Interviewer: Which surface of the target does this antibody Fv cover?

Designer: A patch of strands and adjoining loops on an FHA domain-containing protein, mixing exposed hydrophobic side chains with charged ones. All structures and outcomes here come from computation, not from laboratory measurement.

Interviewer: The target sequence is: MFKLSCNDSQTSIPDGSDLKLGRAQSNDIVCDDREASRFHGEFKVQSGQLTYRDLESTNGTLVNGEKVAPYMWQILTDGHTVQIGDWVATVVVVEEKASTSAKREHKLPMPTVDPAGPTSASEVTGRHVIPPELRADK

The starting design is: VH: DVQLQESGPGLVKPSQSLSLTCTVTGYSITSRSALNWIRQFPGNKLEWMGYISFDGYSFYNPSLKSRISITRDTSKNQFFLQLNSVTTEDTATYYCAIMKEYLNYWGQGTLVTVSA VL: DIVLTQSPTIMSVSPGEKVTLTCSASSSIFILQIYWYQQKPGSSPKVWIYSGSKLASGVPARFSGSGSGTSYSLTISSMEAEDAASYFCLQSHNNTLTFGGGTKLELK

Backbone model:
């Protein structure tokens, strides 16, 4: 099981989960830093692998101290970091526990409704748009 | 209208260095994107060589890391490939490409032959 | 490292036939890491399908992408002459890109 440790708090990331990260309160993980975009990135867990990608944020993301390209999935393991400005989160790998109720609680405390923006989509519906000048090459 | 153009020598001798320039027009290389080099061997296999990000940070294919360098000159809107200690196995068509979510823009490619 | 295997290396199909091009990964990957590029002779590759299933701008609706785990596919519901090309799968992983070996799709 993966946890994301930031300051004094931890967020569990259950297998099969899709957690949004950003400054907007509708994200599953809220980053208060001024350099965070409202919808900055996302975490996914599949087949025991934790991954992160930047969703074409204004100021980018550092993964293990290195700036990453937008939309490219970054594999994260124990001790790896995700940083936006001064906000830093560290991956903690813990032994599997038989607690199914806790993972739903982490999902539920954040509003899942986002009537103002497309933050509920794990797809980048508003951000998959290639700048108009880029479409000509397709 | 975004255009990429590769330039450099078409023939390089073994053990020398291969140096290529990608000249970009219609797109600023300081924009949020990654500036890539990809090569295509005889037989059509593609290999990603590396990129330099918009803020100057570089990543390389591990198989090439000991002999590759990708750099840029933002004042000329150009980026560069240097591949040291080439062998005949480095004979390929070399592409520069700009990536956002995917490899959006490609140059037309330039053939580099490594031959004694 | 992940190895992406595309087979067959060459596939010949008649107009109107359904085409399925496969990309097999040496270990399990995310569908969102998979991309497909089309290349015609004398031209550079261009994106055809991104994030596993999204069609690039201008790609005909007869194309689709799917897959999970170690097995991914590009499907053409009905082969057209203009679809004859080489197709490469690509994985985006940890700031690196890995291409499959490609399949040349020919019109019979």
């Amino acid at each position: 099981m993966f946890k994301l440790s930031c300051n004094d708090s931890q967020t569990s990331i259950p297998d099969g989960s899709d957690l949004k990260l950003g400054r907007a309160q509708s994200n599953d993980i809220v980053c208060d830093d001024r350099e965070a975009s409202r919808f900055h990135g996302e975490f996914k867990v599949q087949s025991g692998q934790l991954t992160y990608r930047d969703l074409e944020s204004t100021n980018g993301t550092l993964v293990n101290g290195e700036k990453v390209a937008p939309y490219m999935w970054q594999i994260l393991t124990d001790g790896h970091t995700v940083q936006i400005g001064d906000w830093v989160a560290t991956v903690v790998v813990v032994e599997e526990k038989a607690s199914t109720s806790a993972k739903r609680e982490h999902k539920l405390p954040m509003p899942t409704v986002d009537p103002a923006g497309p933050t509920s989509a794990s797809e980048v519906t508003g951000r998959h748009v290639i700048p108009p000048e880029l479409r000509a090459d397709k | 209208d975004v255009q990429l153009q590769e330039s450099g020598p078409g023939l390089v001798k073994p053990s020398q260095s291969l140096s290529l320039t990608c000249t970009v027009t219609g797109y600023s290389i300081t924009s949020r994107s990654a500036l890539n080099w990809i090569r295509q061997f005889p037989g059509n296999k593609l290999e990603w060589m590396g990129y330099i990000s918009f803020d100057g940070y570089s990543f390389y294919n591990p198989s090439l890391k000991s002999r590759i360098s990708i750099t840029r000159d933002t004042s000329k809107n150009q980026f560069f490939l240097q591949l040291n200690s080439v062998t005949t196995e480095d004979t390929a068509t070399y592409y520069c490409a700009i990536m956002k979510e995917y490899l959006n823009y490609w140059g037309q490619g330039t053939l580099v032959t490594v031959s004694a | 490292d992940i190895v992406l295997t595309q087979s067959p290396t060459i596939m010949s199909v008649s107009p109107g036939e359904k085409v399925t091009l496969t990309c097999s990964a040496s270990s399990s990957i995310f569908i969102l890491q998979i991309y497909w590029y089309q290349q015609k002779p004398g031209s550079s590759p261009k994106v055809w399908i991104y994030s596993g299933s999204k069609l690039a701008s201008g790609v005909p609706a007869r194309f689709s992408g799917s897959g999970s785990g170690t097995s991914y596919s590009l499907t053409i519901s009905s082969m057209e002459a203009e679809d004859a090309a080489s197709y490469f799968c690509l994985q985006s992983h940890n700031n690196t890109l890995t291409f499959g070996g490609g399949t040349k799709l020919e019109l019979k």

How are residues named?

Designer: Numbering runs sequentially along each chain. Binder residues carry VH or VL; the rest are the target's. Each variant is made from the baseline, the best design so far, and compared with it.

Interviewer: What does VH p.Ser33Gly + p.Ala34Leu do in CDR-H1?

Designer: It outperforms the starting design in silico by a wide margin and becomes the baseline. Neither original residue holds a lasting contact. Now VH Gly33 hydrogen-bonds to Glu56 through its backbone, and VH Leu34 rests against Glu56, Pro70 and Tyr71. The pose shifts, adding contacts with Met72 and Trp73. Glycine may allow a closer approach while leucine fills space, but their contributions cannot be separated.

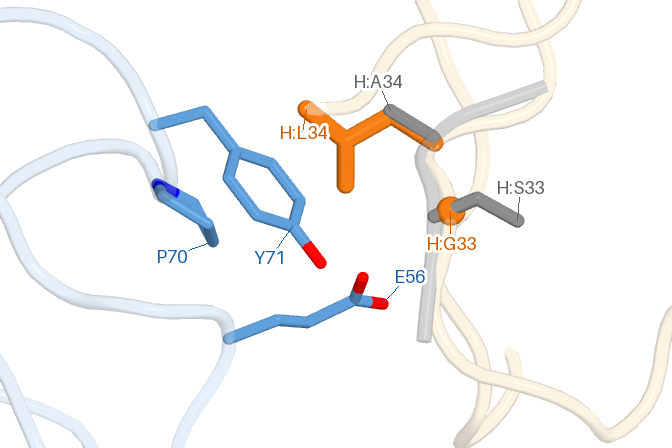
VH p.Ser33Gly + p.Ala34Leu near Glu56, Pro70 and Tyr71, with old side chains gray, new ones orange and target residues blue. Here and below, any dashes link polar atoms that lie close in one sampled model; some don't hold up in repeat predictions, and the text doesn't count them.

Interviewer: And VL p.Leu32Lys, in CDR-L1?

Designer: It ranks far lower, so leucine stays. Both side chains lie against Lys44 and Trp73, but lysine brings a positive charge close to Lys44. Repulsion and a poorer fit may both matter. The binder also moves, losing some VH packing on Tyr71 and Arg53.

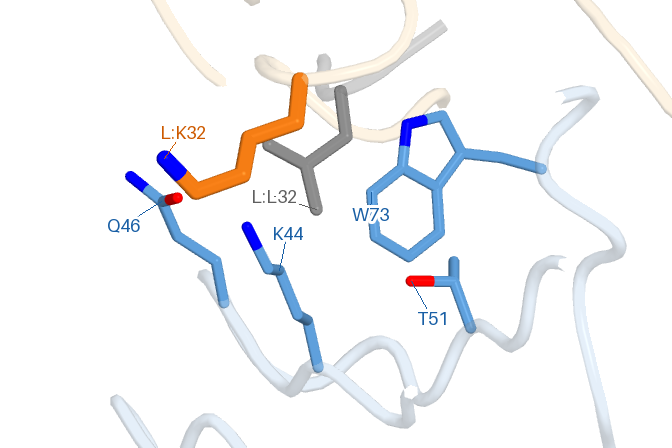
VL p.Leu32Lys beside Lys44, Gln46, Thr51 and Trp73.

Interviewer: How about VH p.Lys100Arg + VL p.Phe30Ser?

Designer: This pair ranks higher and is carried forward. In CDR-H3, VH Lys100 leans on Tyr71, whereas arginine lies along Glu56 and forms a salt bridge, a role suited to its broad charged tip. VL Phe30 covers Gln46, Gln49, Thr51 and Ile75; serine keeps only Ile75. The shifted pose also pairs VH Asp55 with Lys67. Better charge pairing may outweigh the lost packing, though neither change appears alone.

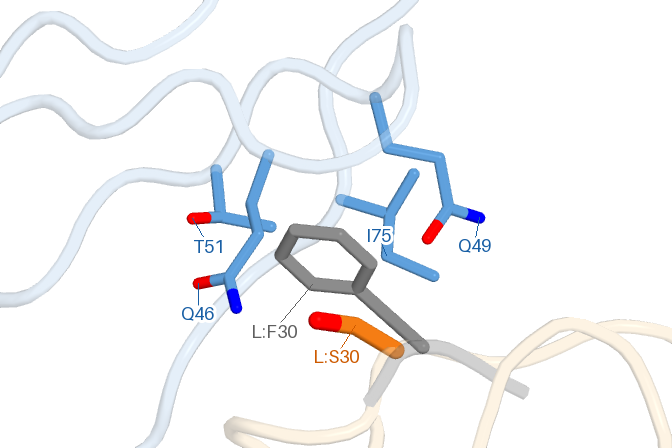
VL p.Phe30Ser with Gln46, Gln49, Thr51 and Ile75.

Interviewer: What comes of VL p.Leu97Met, in CDR-L3?

Designer: It ranks about level, and the baseline stands. Either side chain nestles against Met72, suggesting that both supply enough hydrophobic surface there.

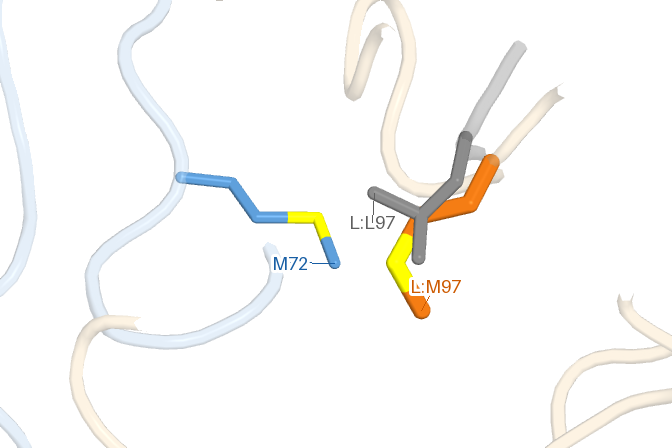
VL p.Leu97Met next to Met72.

Interviewer: And VH p.Glu101Asp + VL p.His93Leu?

Designer: That variant underperforms badly in silico and is dropped. VH Glu101 forms a salt bridge with Arg53 and packs against Tyr71. Aspartate, one carbon shorter, loses the bridge and only grazes Tyr71. VL position 93 goes from no persistent contact to brushing Ile75. Lost reach is a plausible cause, but with two changes and a different pose it remains uncertain.

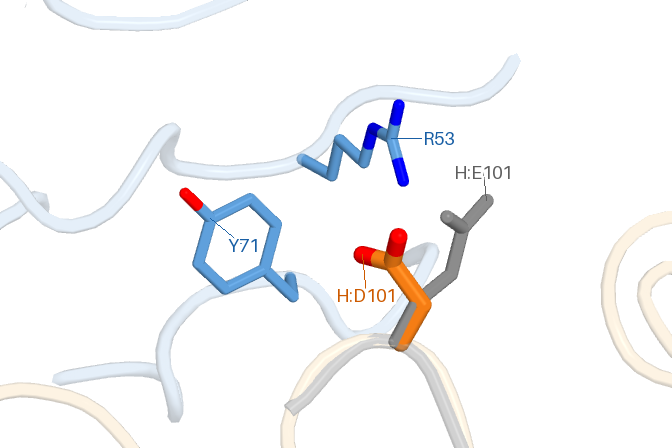
VH p.Glu101Asp with Arg53 and Tyr71.

Interviewer: What about VL p.Tyr35Leu?

Designer: The ranking is essentially unchanged, so tyrosine remains. Its ring only skims Tyr71 and Trp73, and leucine has no stable contact. There seems to be little to lose here.

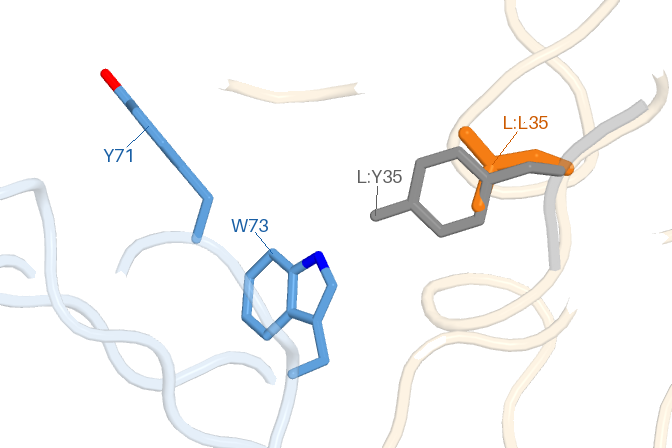
VL p.Tyr35Leu near Tyr71 and Trp73.

Interviewer: How does VL p.Ser30His + p.Tyr35Trp fare?

Designer: It ranks alongside the baseline and is not kept. In a different pose, histidine retains serine's contact with Ile75, reaches Gln46 and Gln49, and hydrogen-bonds to the Gln46 backbone. Tryptophan loses tyrosine's faint contacts. A larger footprint at VL position 30 brings no net gain in this pairing.

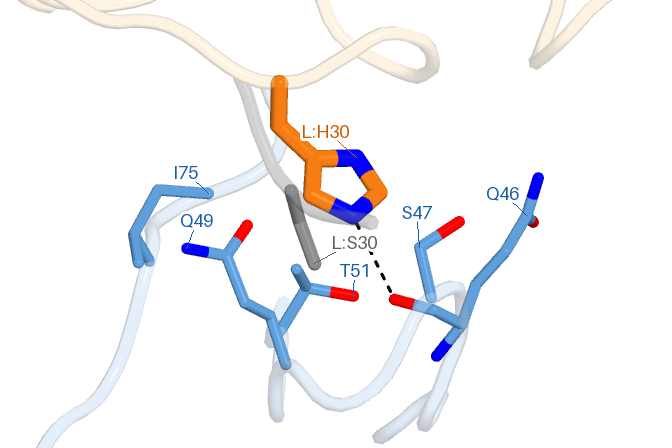
VL p.Ser30His among Gln46, Ser47, Gln49, Thr51 and Ile75.

Interviewer: What happens with VH p.Glu101Ala?

Designer: It ranks much lower, and glutamate is retained. Alanine still touches Tyr71 but cannot pair with Arg53, and VL contacts with Ile75 and Trp73 slip as the pose shifts. Together with the aspartate variant, this suggests the position needs both negative charge and length.

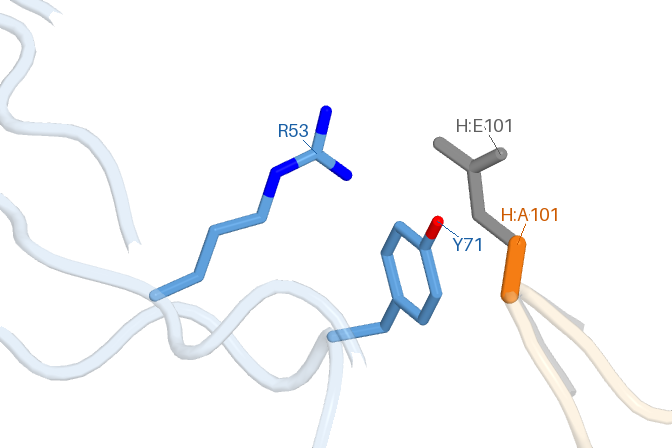
VH p.Glu101Ala facing Arg53 and Tyr71.

Interviewer: And in CDR-H2, VH p.Ser53Ile + p.Phe54Arg?

Designer: The pair ranks neither higher nor lower to any clear degree, so the baseline holds. Isoleucine packs against Pro70, where serine has no regular partner. Arginine trades phenylalanine's light touch on Pro70 for a hydrogen bond to the Glu56 backbone. The pose differs, and the new contacts yield no evident advantage.

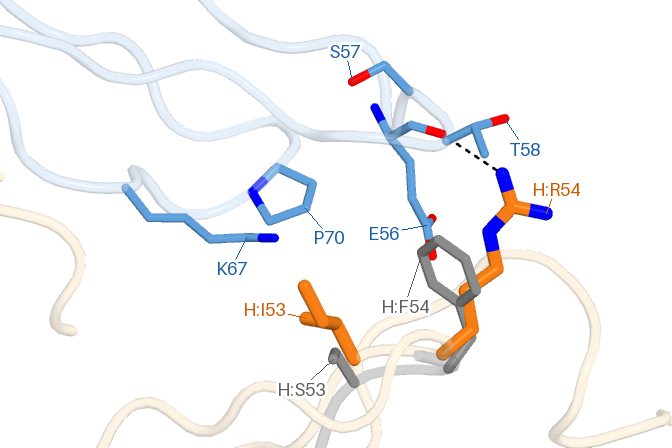
VH p.Ser53Ile + p.Phe54Arg with Glu56, Ser57, Thr58, Lys67 and Pro70.

Interviewer: What does VL p.Leu32Ile do?

Designer: It underperforms sharply in silico and is discarded. Isoleucine meets Lys44 and Trp73 just as leucine does, so the contacts do not explain the drop. The pose is different, perhaps because isoleucine branches closer to the backbone. Since lysine also ranks far lower, leucine's particular shape seems to matter.

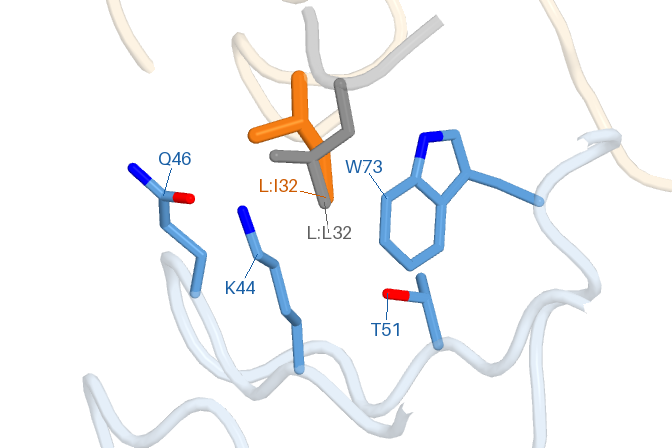
VL p.Leu32Ile alongside Lys44, Gln46, Thr51 and Trp73.

Interviewer: How about VH p.Phe59Trp?

Designer: It outperforms the baseline in silico and replaces it. This CDR-H2 phenylalanine hardly reaches Lys67, while tryptophan, in a new pose, spreads across Lys67, Val68 and Ala69. The larger ring probably helps by covering the nonpolar parts of that loop.

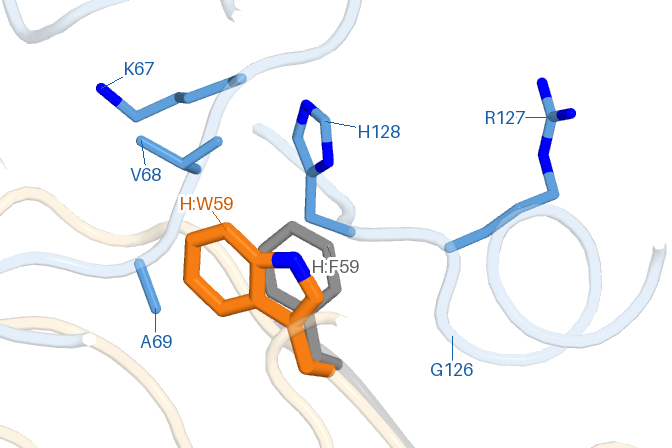
VH p.Phe59Trp with Lys67, Val68, Ala69, Gly126, Arg127 and His128.

Interviewer: And VH p.Ser53Ile + p.Tyr57Asp?

Designer: It ranks on a par with the baseline, which stays. VH Ser53 already touches Pro70 in this baseline, as isoleucine does. Aspartate exchanges tyrosine's packing on Lys67 and His128 for a salt bridge to Lys67. The gain and loss may cancel, especially as VH Asp55 already pairs with that lysine.

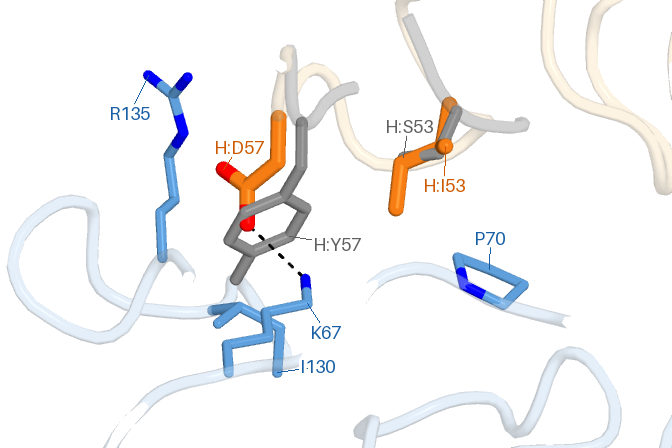
VH p.Ser53Ile + p.Tyr57Asp near Lys67, Pro70, Ile130 and Arg135.

Interviewer: What about VL p.Gln33Ser + p.Asn94Gly?

Designer: This variant ranks lower and is set aside. VL Gln33 hydrogen-bonds to the Trp73 backbone and lies against Ile75, while the shorter serine scarcely meets Trp73. VL Gly94 gains backbone hydrogen bonds to Trp73 and Gln74, where asparagine has no sustained contact, but VL Ser30 lets go of Gln49 and Ile75. The weaker CDR-L1 hold may be responsible, though neither change is isolated.

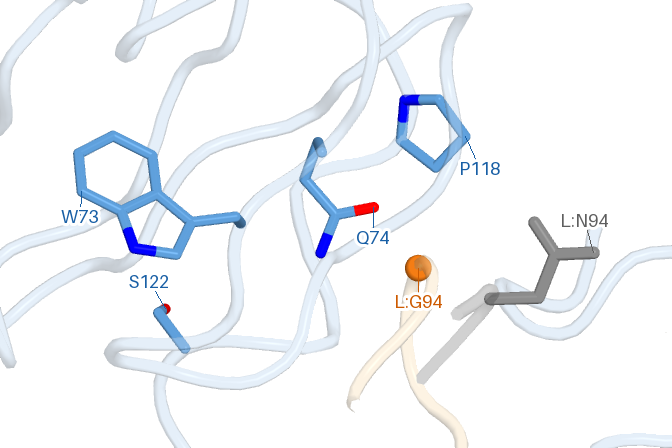
VL p.Asn94Gly with Trp73, Gln74, Pro118 and Ser122.

Interviewer: And VL p.His93Leu by itself?

Designer: It underperforms in silico, so histidine stays. Histidine now sits against Ile75, and leucine touches both Ile75 and Trp73. However, the pose shifts, separating VH Met99 from Met72 and VL Ser30 from Gln49 and Ile75. Those losses may outweigh the local gain. This change could also account for part of the earlier drop with VH p.Glu101Asp.

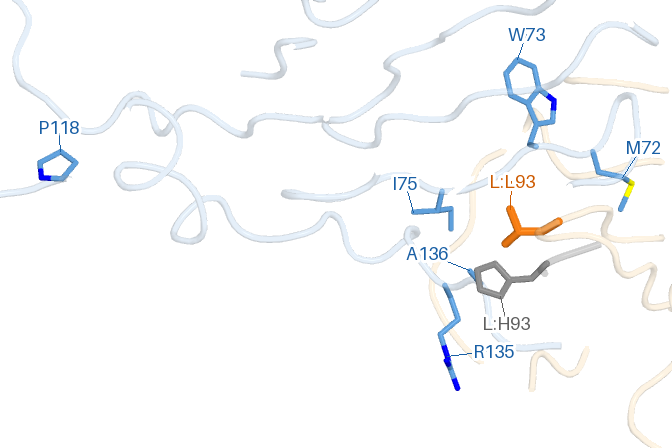
VL p.His93Leu amid Met72, Trp73, Ile75, Pro118, Arg135 and Ala136.

Interviewer: Which design is best overall?

Designer: The one carrying VH p.Ser33Gly + p.Ala34Leu + p.Phe59Trp + p.Lys100Arg and VL p.Phe30Ser. It ranks far higher than the start, with a confidently predicted interface.

Its sequence is: VH: DVQLQESGPGLVKPSQSLSLTCTVTGYSITSRGLLNWIRQFPGNKLEWMGYISFDGYSWYNPSLKSRISITRDTSKNQFFLQLNSVTTEDTATYYCAIMREYLNYWGQGTLVTVSA VL: DIVLTQSPTIMSVSPGEKVTLTCSASSSISILQIYWYQQKPGSSPKVWIYSGSKLASGVPARFSGSGSGTSYSLTISSMEAEDAASYFCLQSHNNTLTFGGGTKLELK

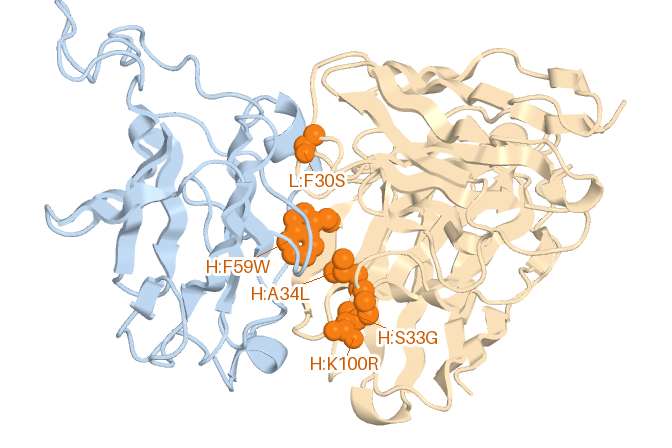
The final complex, with the target pale blue, the binder pale orange and side chains that differ from the start as orange spheres.

Interviewer: What does this target want from a binder?

Designer: The predictions favor complementary charges at three places: VH Glu101 reaching Arg53, VH Arg100 against Glu56, and VH Asp55 near Lys67. They favor hydrophobic cover along the loop from Lys67 to Met72, supplied by a broad ring at VH Trp59, by VH Leu34 beside a small VH Gly33, and by VH Met99. On the other side, VL Leu32 fits against Lys44 and Trp73, while polar VL Gln33 and VL His93 meet Ile75.

VL positions 35 and 97 tolerate the alternatives tried. The predictions argue against shortening or neutralizing VH Glu101, putting lysine or isoleucine at VL position 32, and accepting a new local contact that disturbs the hold elsewhere.